The target is 4-hydroxy-4-methyl-2-oxoglutarate aldolase from Zooshikella ganghwensis.

Target sequence: MLFSTPDLCDQYDTLLQVIPPALKHFGGQTAFFGEIVTAKCFEDNSTVKSTLAEPGTGRVLVVDGGGSMRCALLGDQIATCAVENRWAGIIIYGCVRDVTILSTLPIGIMALAAHPRKSIRRGEGQKQLNINFAGASIQPGNYVYADENGAVVSAEKLPLTEKTSLAEKAPLDSR

Starting minibinder: DDDDDDDDDDSIRRLLIRLRILIRQFIAASRNGGGSPATRRKYRRAIRALARKLRNRLRRRRRRRRRRQ

Predicted complex (target, then binder):
């Protein structure tokens, strides 16, 4: 395991925002991280679908769905597309469905709750906006780190490897 | 209902690929002895759910092909 969010909070305290603990894990991976891509939509999953159809290596889609508890923004089809496009994770301020299938996918998925009803597709929603996700201020290009304890956001990628020991090669050349 | 025939064929193709992958994962988990009964039940339920979705899509495609004229 490359990280734990409690350890990150201990190490990087003032550099992190904690997403308030309202999210549950629905994916097959409960630890994941990546560069944030944002989307904002309300009961319309068109932007979620189109964004996850893009190459997603090293990236996490963070969706401000307004916290709607009336329909799901993500189901098994779109989540499978995200796996095919190598997304590290999906975090939704809103609902998901097909949770039995989601739990078998090699991807992180966090959301408020399950809801059996699908959202509509009217082509509405916006990408790559600065969003306020449950009180956390998130910009595209921020990084999110998630595990069983929750999710934290940093402005820049955190060093997860401890290979800083190469500092003993101090540049003593040039004298 | 969606009248896009490419949606039906693409949906069926994706379901077949996912089902094949999931069955391979289930077999691997069962063979390695690391599959708890709960893990095996999770995969079995997911396989059955995908198979049902596939059957429903095949039935829908057959109905749409009959109604094309």
């Amino acid at each position: 395991m490359l990280f734990s969010t409690p350890d990150l909070c201990d190490q990087y305290d003032t550099l992190l925002q904690v997403i308030p603990p309202a999210l549950k894990h629905f994916g097959g991976q409960t630890a994941f991280f990546g560069e944030i891509v944002t989307a904002k939509c309300f009961e319309d999953n068109s932007t979620v679908k189109s964004t996850l159809a893009e190459p997603g290596t090293g990236r996490v889609l963070v969706v401000d769905g307004g916290g709607s508890m009336r329909c799901a923004l993500l189901g098994d089809q779109i989540a499978t597309c995200a796996v095919e496009n190598r997304w590290a994770g999906i975090i939704i301020y809103g609902c998901v469905r097909d949770v039995t299938i989601l739990s078998t996918l090699p991807i992180g998925i966090m959301a408020l709750a399950a809801h059996p009803r699908k959202s509509i597709r009217r082509g509405e929603g916006q990408k790559q906006l600065n969003i306020n996700f449950a009180g956390a201020s998130i910009q595209p290009g921020n990084y999110v780190y998630a595990d069983e304890n929750g999710a934290v956001v940093s402005a820049e990628k955190l060093p997860l490897t401890e290979k800083t020991s190469l500092a003993e090669k101090a540049p003593l050349d040039s004298r | 209902d969606d009248d896009d025939d490419d949606d039906d064929d693409d949906s069926i193709r994706r379901l077949l690929i996912r089902l094949r992958i999931l069955i391979r994962q289930f077999i691997a988990a069962s063979r390695n002895g690391g599959g708890s009964p709960a893990t095996r039940r999770k995969y079995r339920r997911a396989i059955r759910a995908l198979a049902r979705k596939l059957r429903n899509r095949l039935r829908r495609r057959r109905r749409r092909r009959r109604r094309r004229q």

All structures and binding effects described here are computed, not measured in a laboratory.

## Trial 1

Problem: How does the starting binder fare with Arg18 to Gln in helix 1 and Lys53 to Gly in helix 2?

Solution: It ranks lower. Neither design is placed reliably on the target, so contacts cannot explain why. The start remains the incumbent.

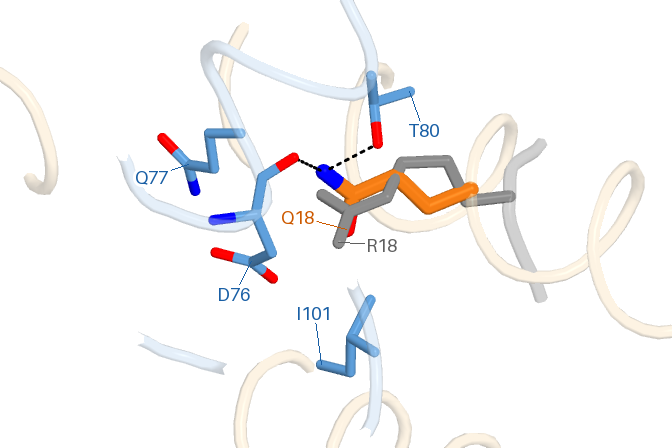
Arg18 to Gln with target Asp76, Gln77, Thr80 and Ile101; old side chains are gray, new ones orange and target residues blue. Dashes in these pictures mark polar contacts in a single prediction; some don't hold up in repeat predictions, and the text doesn't count them.

## Trial 2

Problem: What follows from the helical mutations Arg14 to Tyr and Ala46 to Arg?

Solution: The pair is a predicted loss and is dropped. The binder's placement stays uncertain, leaving no contacts to interpret.

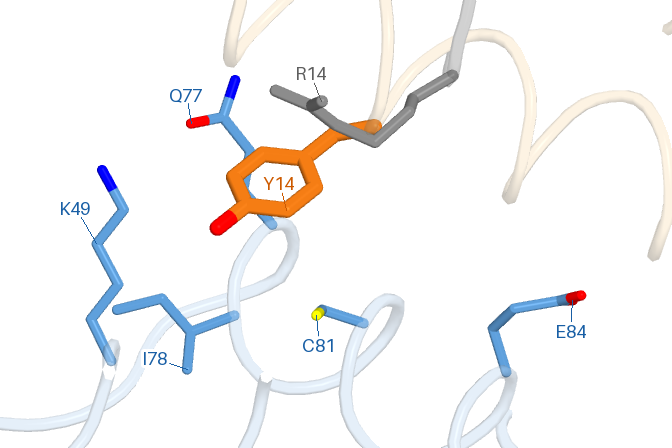
Arg14 to Tyr with target Gln77, Ile78 and Glu84.

## Trial 3

Problem: What does Leu22 to Val do in helix 1?

Solution: It ranks higher and becomes the incumbent. The binder now has a credible placement, with Val22 grazing target Thr104. The shorter side chain may let the helix settle closer, though so light a contact explains little.

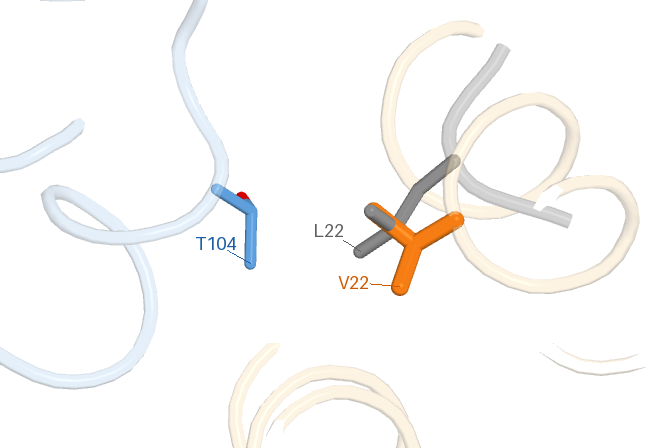
Leu22 to Val with target Thr104.

## Trial 4

Problem: How do Ala46 to Met and Leu50 to Ile affect helix 2's binding?

Solution: Predicted affinity is far lower, so both are discarded. In the incumbent, Ala46 skims target Thr100, Ile101 and Thr104, and Leu50 rests against Ile101. The variant has no dependable placement. Methionine may crowd that surface, but its effect is not isolated.

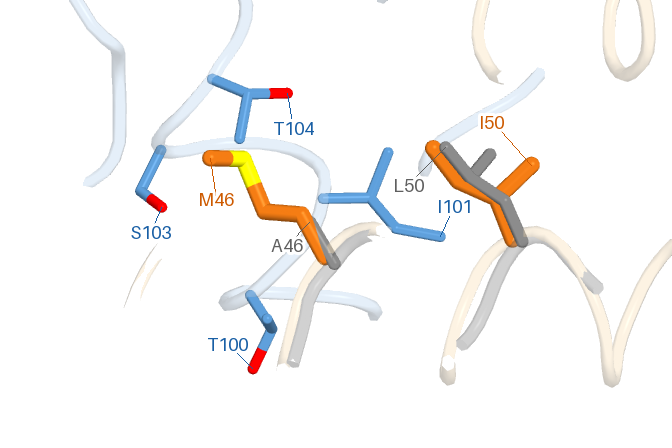
Ala46 to Met and Leu50 to Ile, overlaid on the earlier pose, with target Thr100, Ile101 and Thr104.

## Trial 5

Problem: What happens with Leu15 to Ala in helix 1 and Ala49 to Gly in helix 2?

Solution: The variant is less likely to bind, by the model, and is set aside. Binder Leu15 brushed target Asp76 and Gln77, while Ala49 lay against Ile101; now the placement is uncertain. Both mutations remove nonpolar surface, and glycine can destabilize a helix, so either could be responsible.

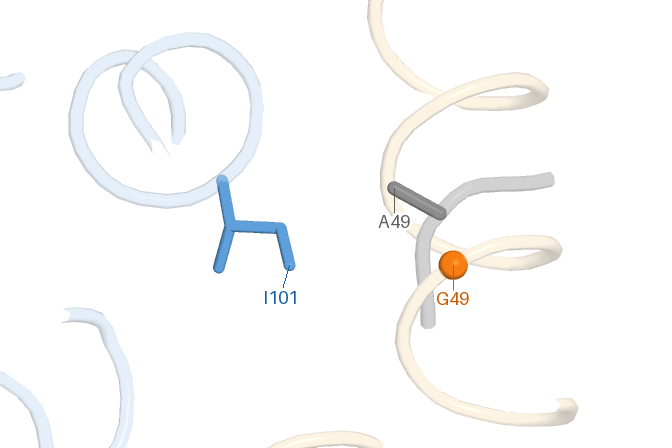
Ala49 to Gly with target Ile101.

## Trial 6

Problem: What about Ala49 to Trp alone?

Solution: This is a large predicted loss, and the incumbent stands. Alanine's fit against target Ile101 gives way to no reliable placement at all. Tryptophan's broad, rigid ring system probably cannot be accommodated there.

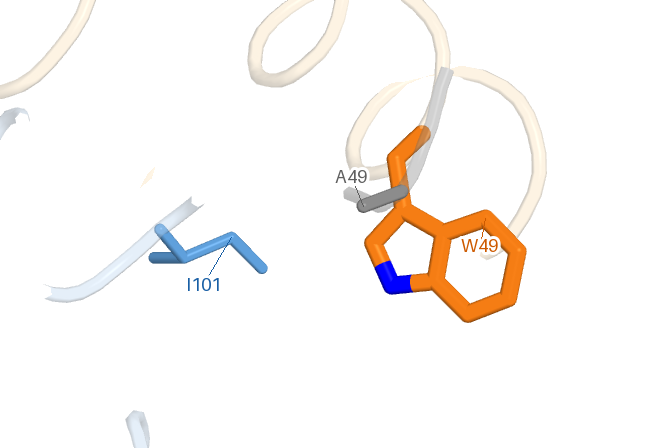
Ala49 to Trp with target Ile101.

## Trial 7

Problem: How do Asp2 to Trp and Asp4 to Glu fare in the binder's acidic tail?

Solution: They are predicted to strengthen binding and are kept. Asp2 sat near the like-charged target Asp76. Trp2 instead lies against target residues including Asn45, Leu73, Arg97 and Lys118, and hydrogen-bonds to Ser119's backbone. Binder position 4 trades salt bridges with target Lys49 and Arg121 for one with Arg97.

The binder shifts, its Asp1 gaining a salt bridge to target Lys49 and its Arg14 losing one to Glu84. Neither mutation can be credited alone.

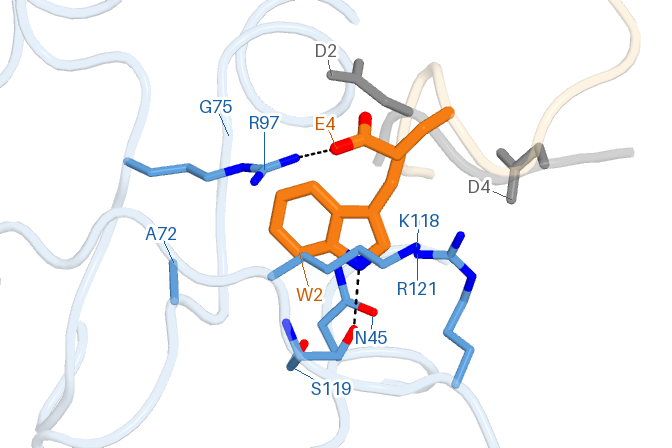
Asp2 to Trp and Asp4 to Glu with target Asn45, Arg97, Lys118 and Ser119.

## Trial 8

Problem: What results from Asp1 to Ser in the tail and Ser11 to Val in helix 1?

Solution: The pair ranks lower and is not kept. Asp1 formed salt bridges with target Lys49 and Arg121, whereas Ser1 only grazes Arg97 and Lys118. Val11 gains contact with target Gln77, but the binder moves, and its Glu4 and Asp5 also lose salt bridges. The lost charge pairing plausibly outweighs the new packing.

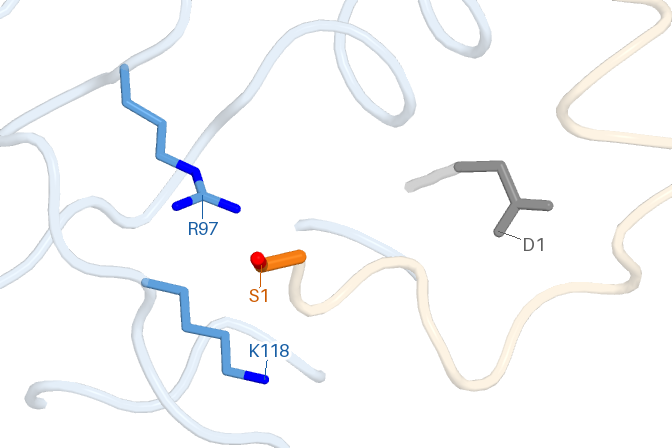
Asp1 to Ser, with the old binder overlaid on the new pose, beside target Arg97 and Lys118.

## Trial 9

Problem: What does Gln25 to Arg do in helix 1?

Solution: Predicted affinity falls sharply, so glutamine stays. Gln25 rested on target Pro106; the longer, charged arginine instead hydrogen-bonds to Thr104's backbone. The binder shifts, and its Asp1 loses contact with target Lys49 and Gln77. The new bond apparently cannot repay the disturbed fit.

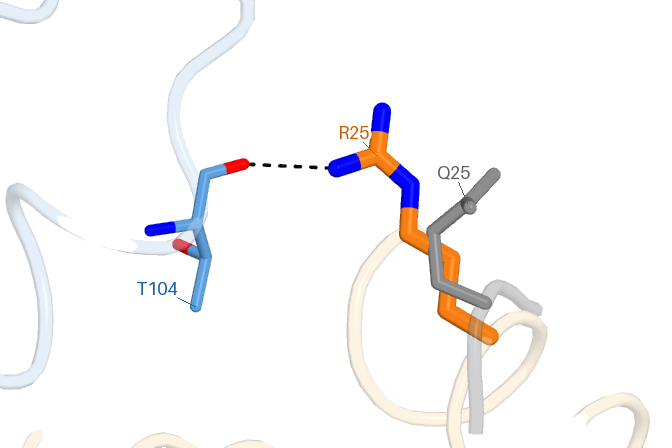
Gln25 to Arg, with the old binder overlaid on the new pose, beside target Thr104.

## Trial 10

Problem: How does the incumbent respond to Arg18 to Met in helix 1 with Leu50 to Ile in helix 2?

Solution: The result is a predicted gain, and both carry forward. Met18 gives up arginine's salt bridge to target Asp76 but lies against Asp76, Gln77, Thr80 and, newly, Ile101. Ile50 meets Ile101 as leucine did.

Binder Ile17 gains contact with target Glu84, and Ile21 with Val83 and Pro106, although Asp1 loses its salt bridge to Lys49. Broader nonpolar packing is a likely reason, but the two mutations are not separated.

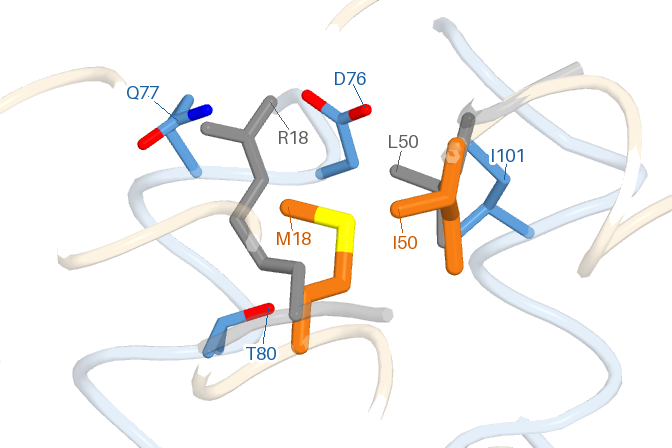
Arg18 to Met and Leu50 to Ile with target Asp76, Gln77, Thr80 and Ile101.

## Trial 11

Problem: What happens on reverting Trp2 to Asp?

Solution: The ranking is about the same, and the incumbent stays. Trp2 lay against target Asn45, Arg97, Lys118 and Arg121. Asp2 hydrogen-bonds to the backbone of target Gly75, Gln77 and Ile78, though it nears the negative Asp76. The tail seems able to exchange one set of contacts for another.

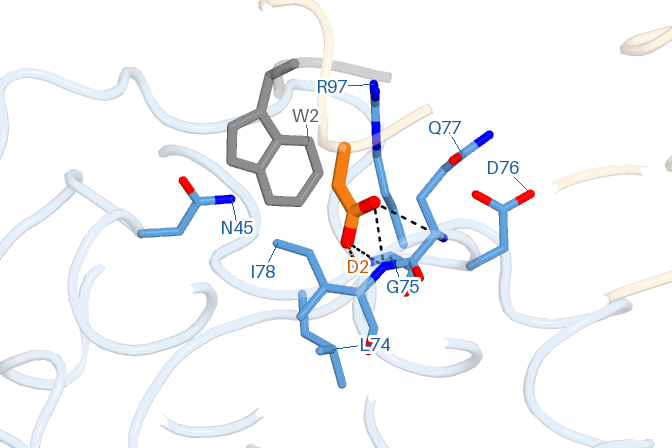
Trp2 to Asp, with the old binder overlaid on the new pose, beside target Gly75, Asp76, Gln77 and Ile78.

## Trial 12

Problem: What is the effect of Asp3 to Phe in the tail and Lys53 to Val in helix 2?

Solution: They are predicted to weaken binding and are dropped. Phe3 has less contact with target Arg121 than Asp3 had. Lys53 paired with target Asp76 and Asp98 and leaned on Ile101, while short, neutral valine makes no lasting contact. Binder Ala46 and Ala49 also lose packing. Losing lysine is the likelier cause, though it is not tested alone.

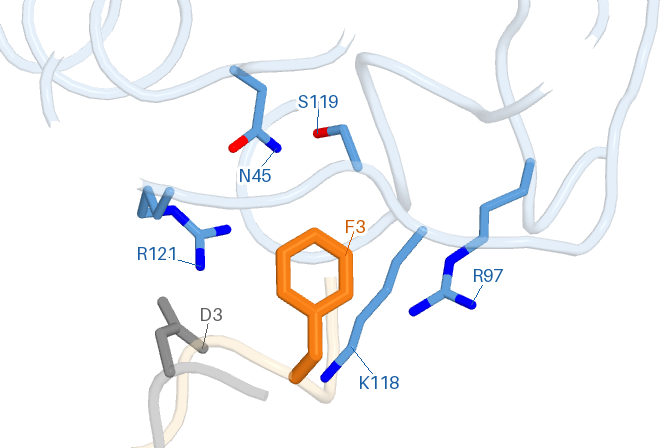
Asp3 to Phe, with the old binder overlaid on the new pose, beside target Lys118 and Arg121.

## Trial 13

Problem: How do Asp1 to Pro in the tail and Ala49 to Arg in helix 2 fare?

Solution: Predicted affinity is essentially unchanged, so neither is adopted. Neither residue at position 1 holds a steady contact. Arg49 retains contact with target Ile101 and adds Thr100. Its flexible chain may fit where tryptophan's rings did not, although the surrounding design has changed.

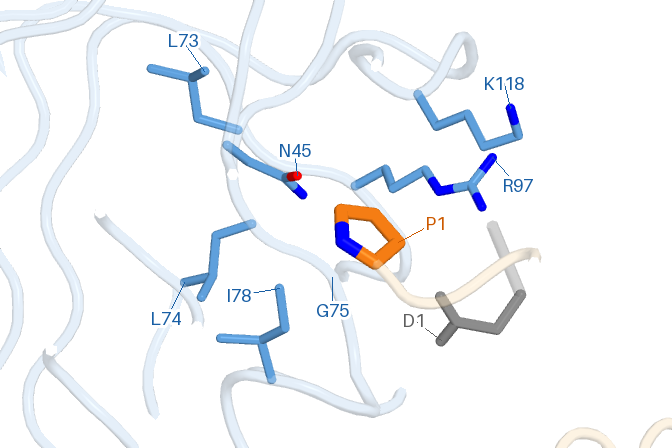
Asp1 to Pro, with the old binder overlaid on the new pose, beside target Asn45, Gly75 and Arg97.

## Trial 14

Problem: What happens when Trp2 to Asp is combined with Ser11 to Val?

Solution: The combination ranks higher and becomes the incumbent. Tryptophan's packing gives way to faint contacts between Asp2 and target Gln77, Arg97 and Lys118. Val11, like serine, only brushes Gln77. Elsewhere, binder Asp6 gains salt bridges with target Lys49 and Arg121, and Arg14 hydrogen-bonds to Gln77.

Since Asp2 alone made no difference, Val11 appears to help in this setting, perhaps indirectly. It did not rescue trial 8.

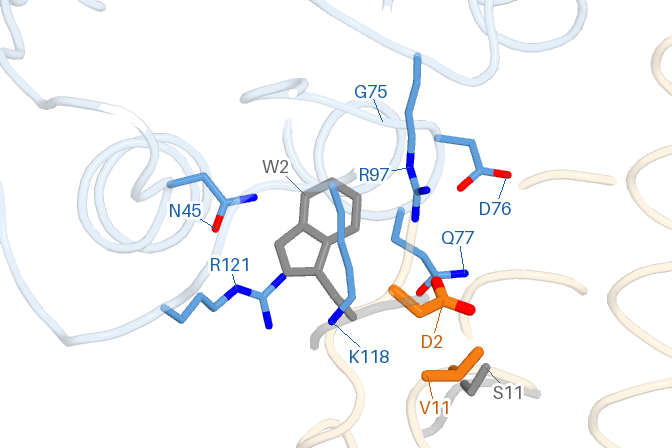
Trp2 to Asp and Ser11 to Val with target Gln77, Arg97 and Lys118.

## Trial 15

Problem: What follows from Asp1 to Ser in the tail with Ala49 to Leu in helix 2?

Solution: The variant ranks about level, and the incumbent stays. Ser1 swaps aspartate's contact with target Gly75 for several glancing ones. Unlike in trial 8, Asp1 has no salt bridges to lose, which may explain the tolerance. Leu49 keeps target Ile101 and adds Thr100, without evident benefit.

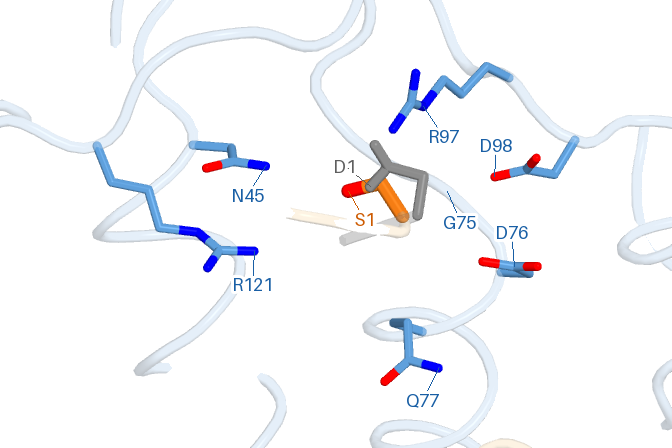
Asp1 to Ser with target Gly75, Asp76, Arg97 and Arg121.

## What the predictions favor

The best design comes from trial 14. It ranks far above the start and has a confidently predicted interface. It carries Asp4 to Glu, Ser11 to Val, Arg18 to Met, Leu22 to Val and Leu50 to Ile.

Final sequence: DDDEDDDDDDVIRRLLIMLRIVIRQFIAASRNGGGSPATRRKYRRAIRAIARKLRNRLRRRRRRRRRRQ

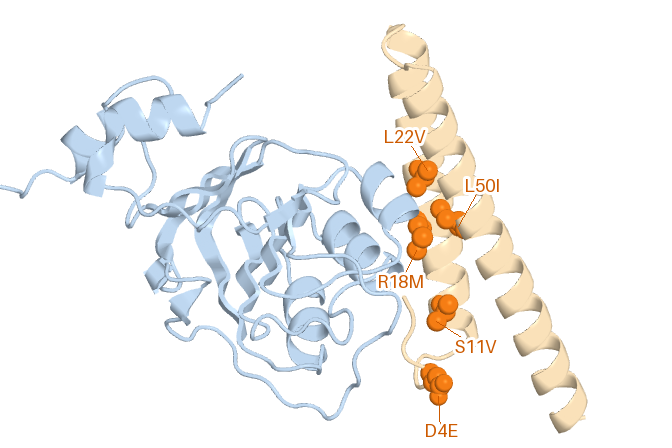
The final complex, with the target pale blue, the binder pale orange and side chains differing from the start as orange spheres.

The predictions favor nonpolar packing around target Ile101 and Thr104. Binder Met18, Ala46, Ala49, Ile50 and Lys53 surround Ile101, while Val22, Lys42, Tyr43 and Ala46 meet Thr104. Binder Ile21 and Gln25 cover target Pro106. Position 22 does better with valine than leucine, and position 49 tolerates leucine or arginine as well as alanine.

Polar partners border this patch. Binder Lys53 supplies positive charge for target Asp76 and Asp98, and Arg14 donates a hydrogen bond to Gln77. Target Lys49 and Arg121 take an acidic partner, finally Asp6, though the tail's contacts vary between designs.

The clearest mutations to avoid are tryptophan at binder position 49 and arginine at 25. Enlarging Ala46 and replacing Lys53 also look unfavorable, although both were tried only alongside other mutations.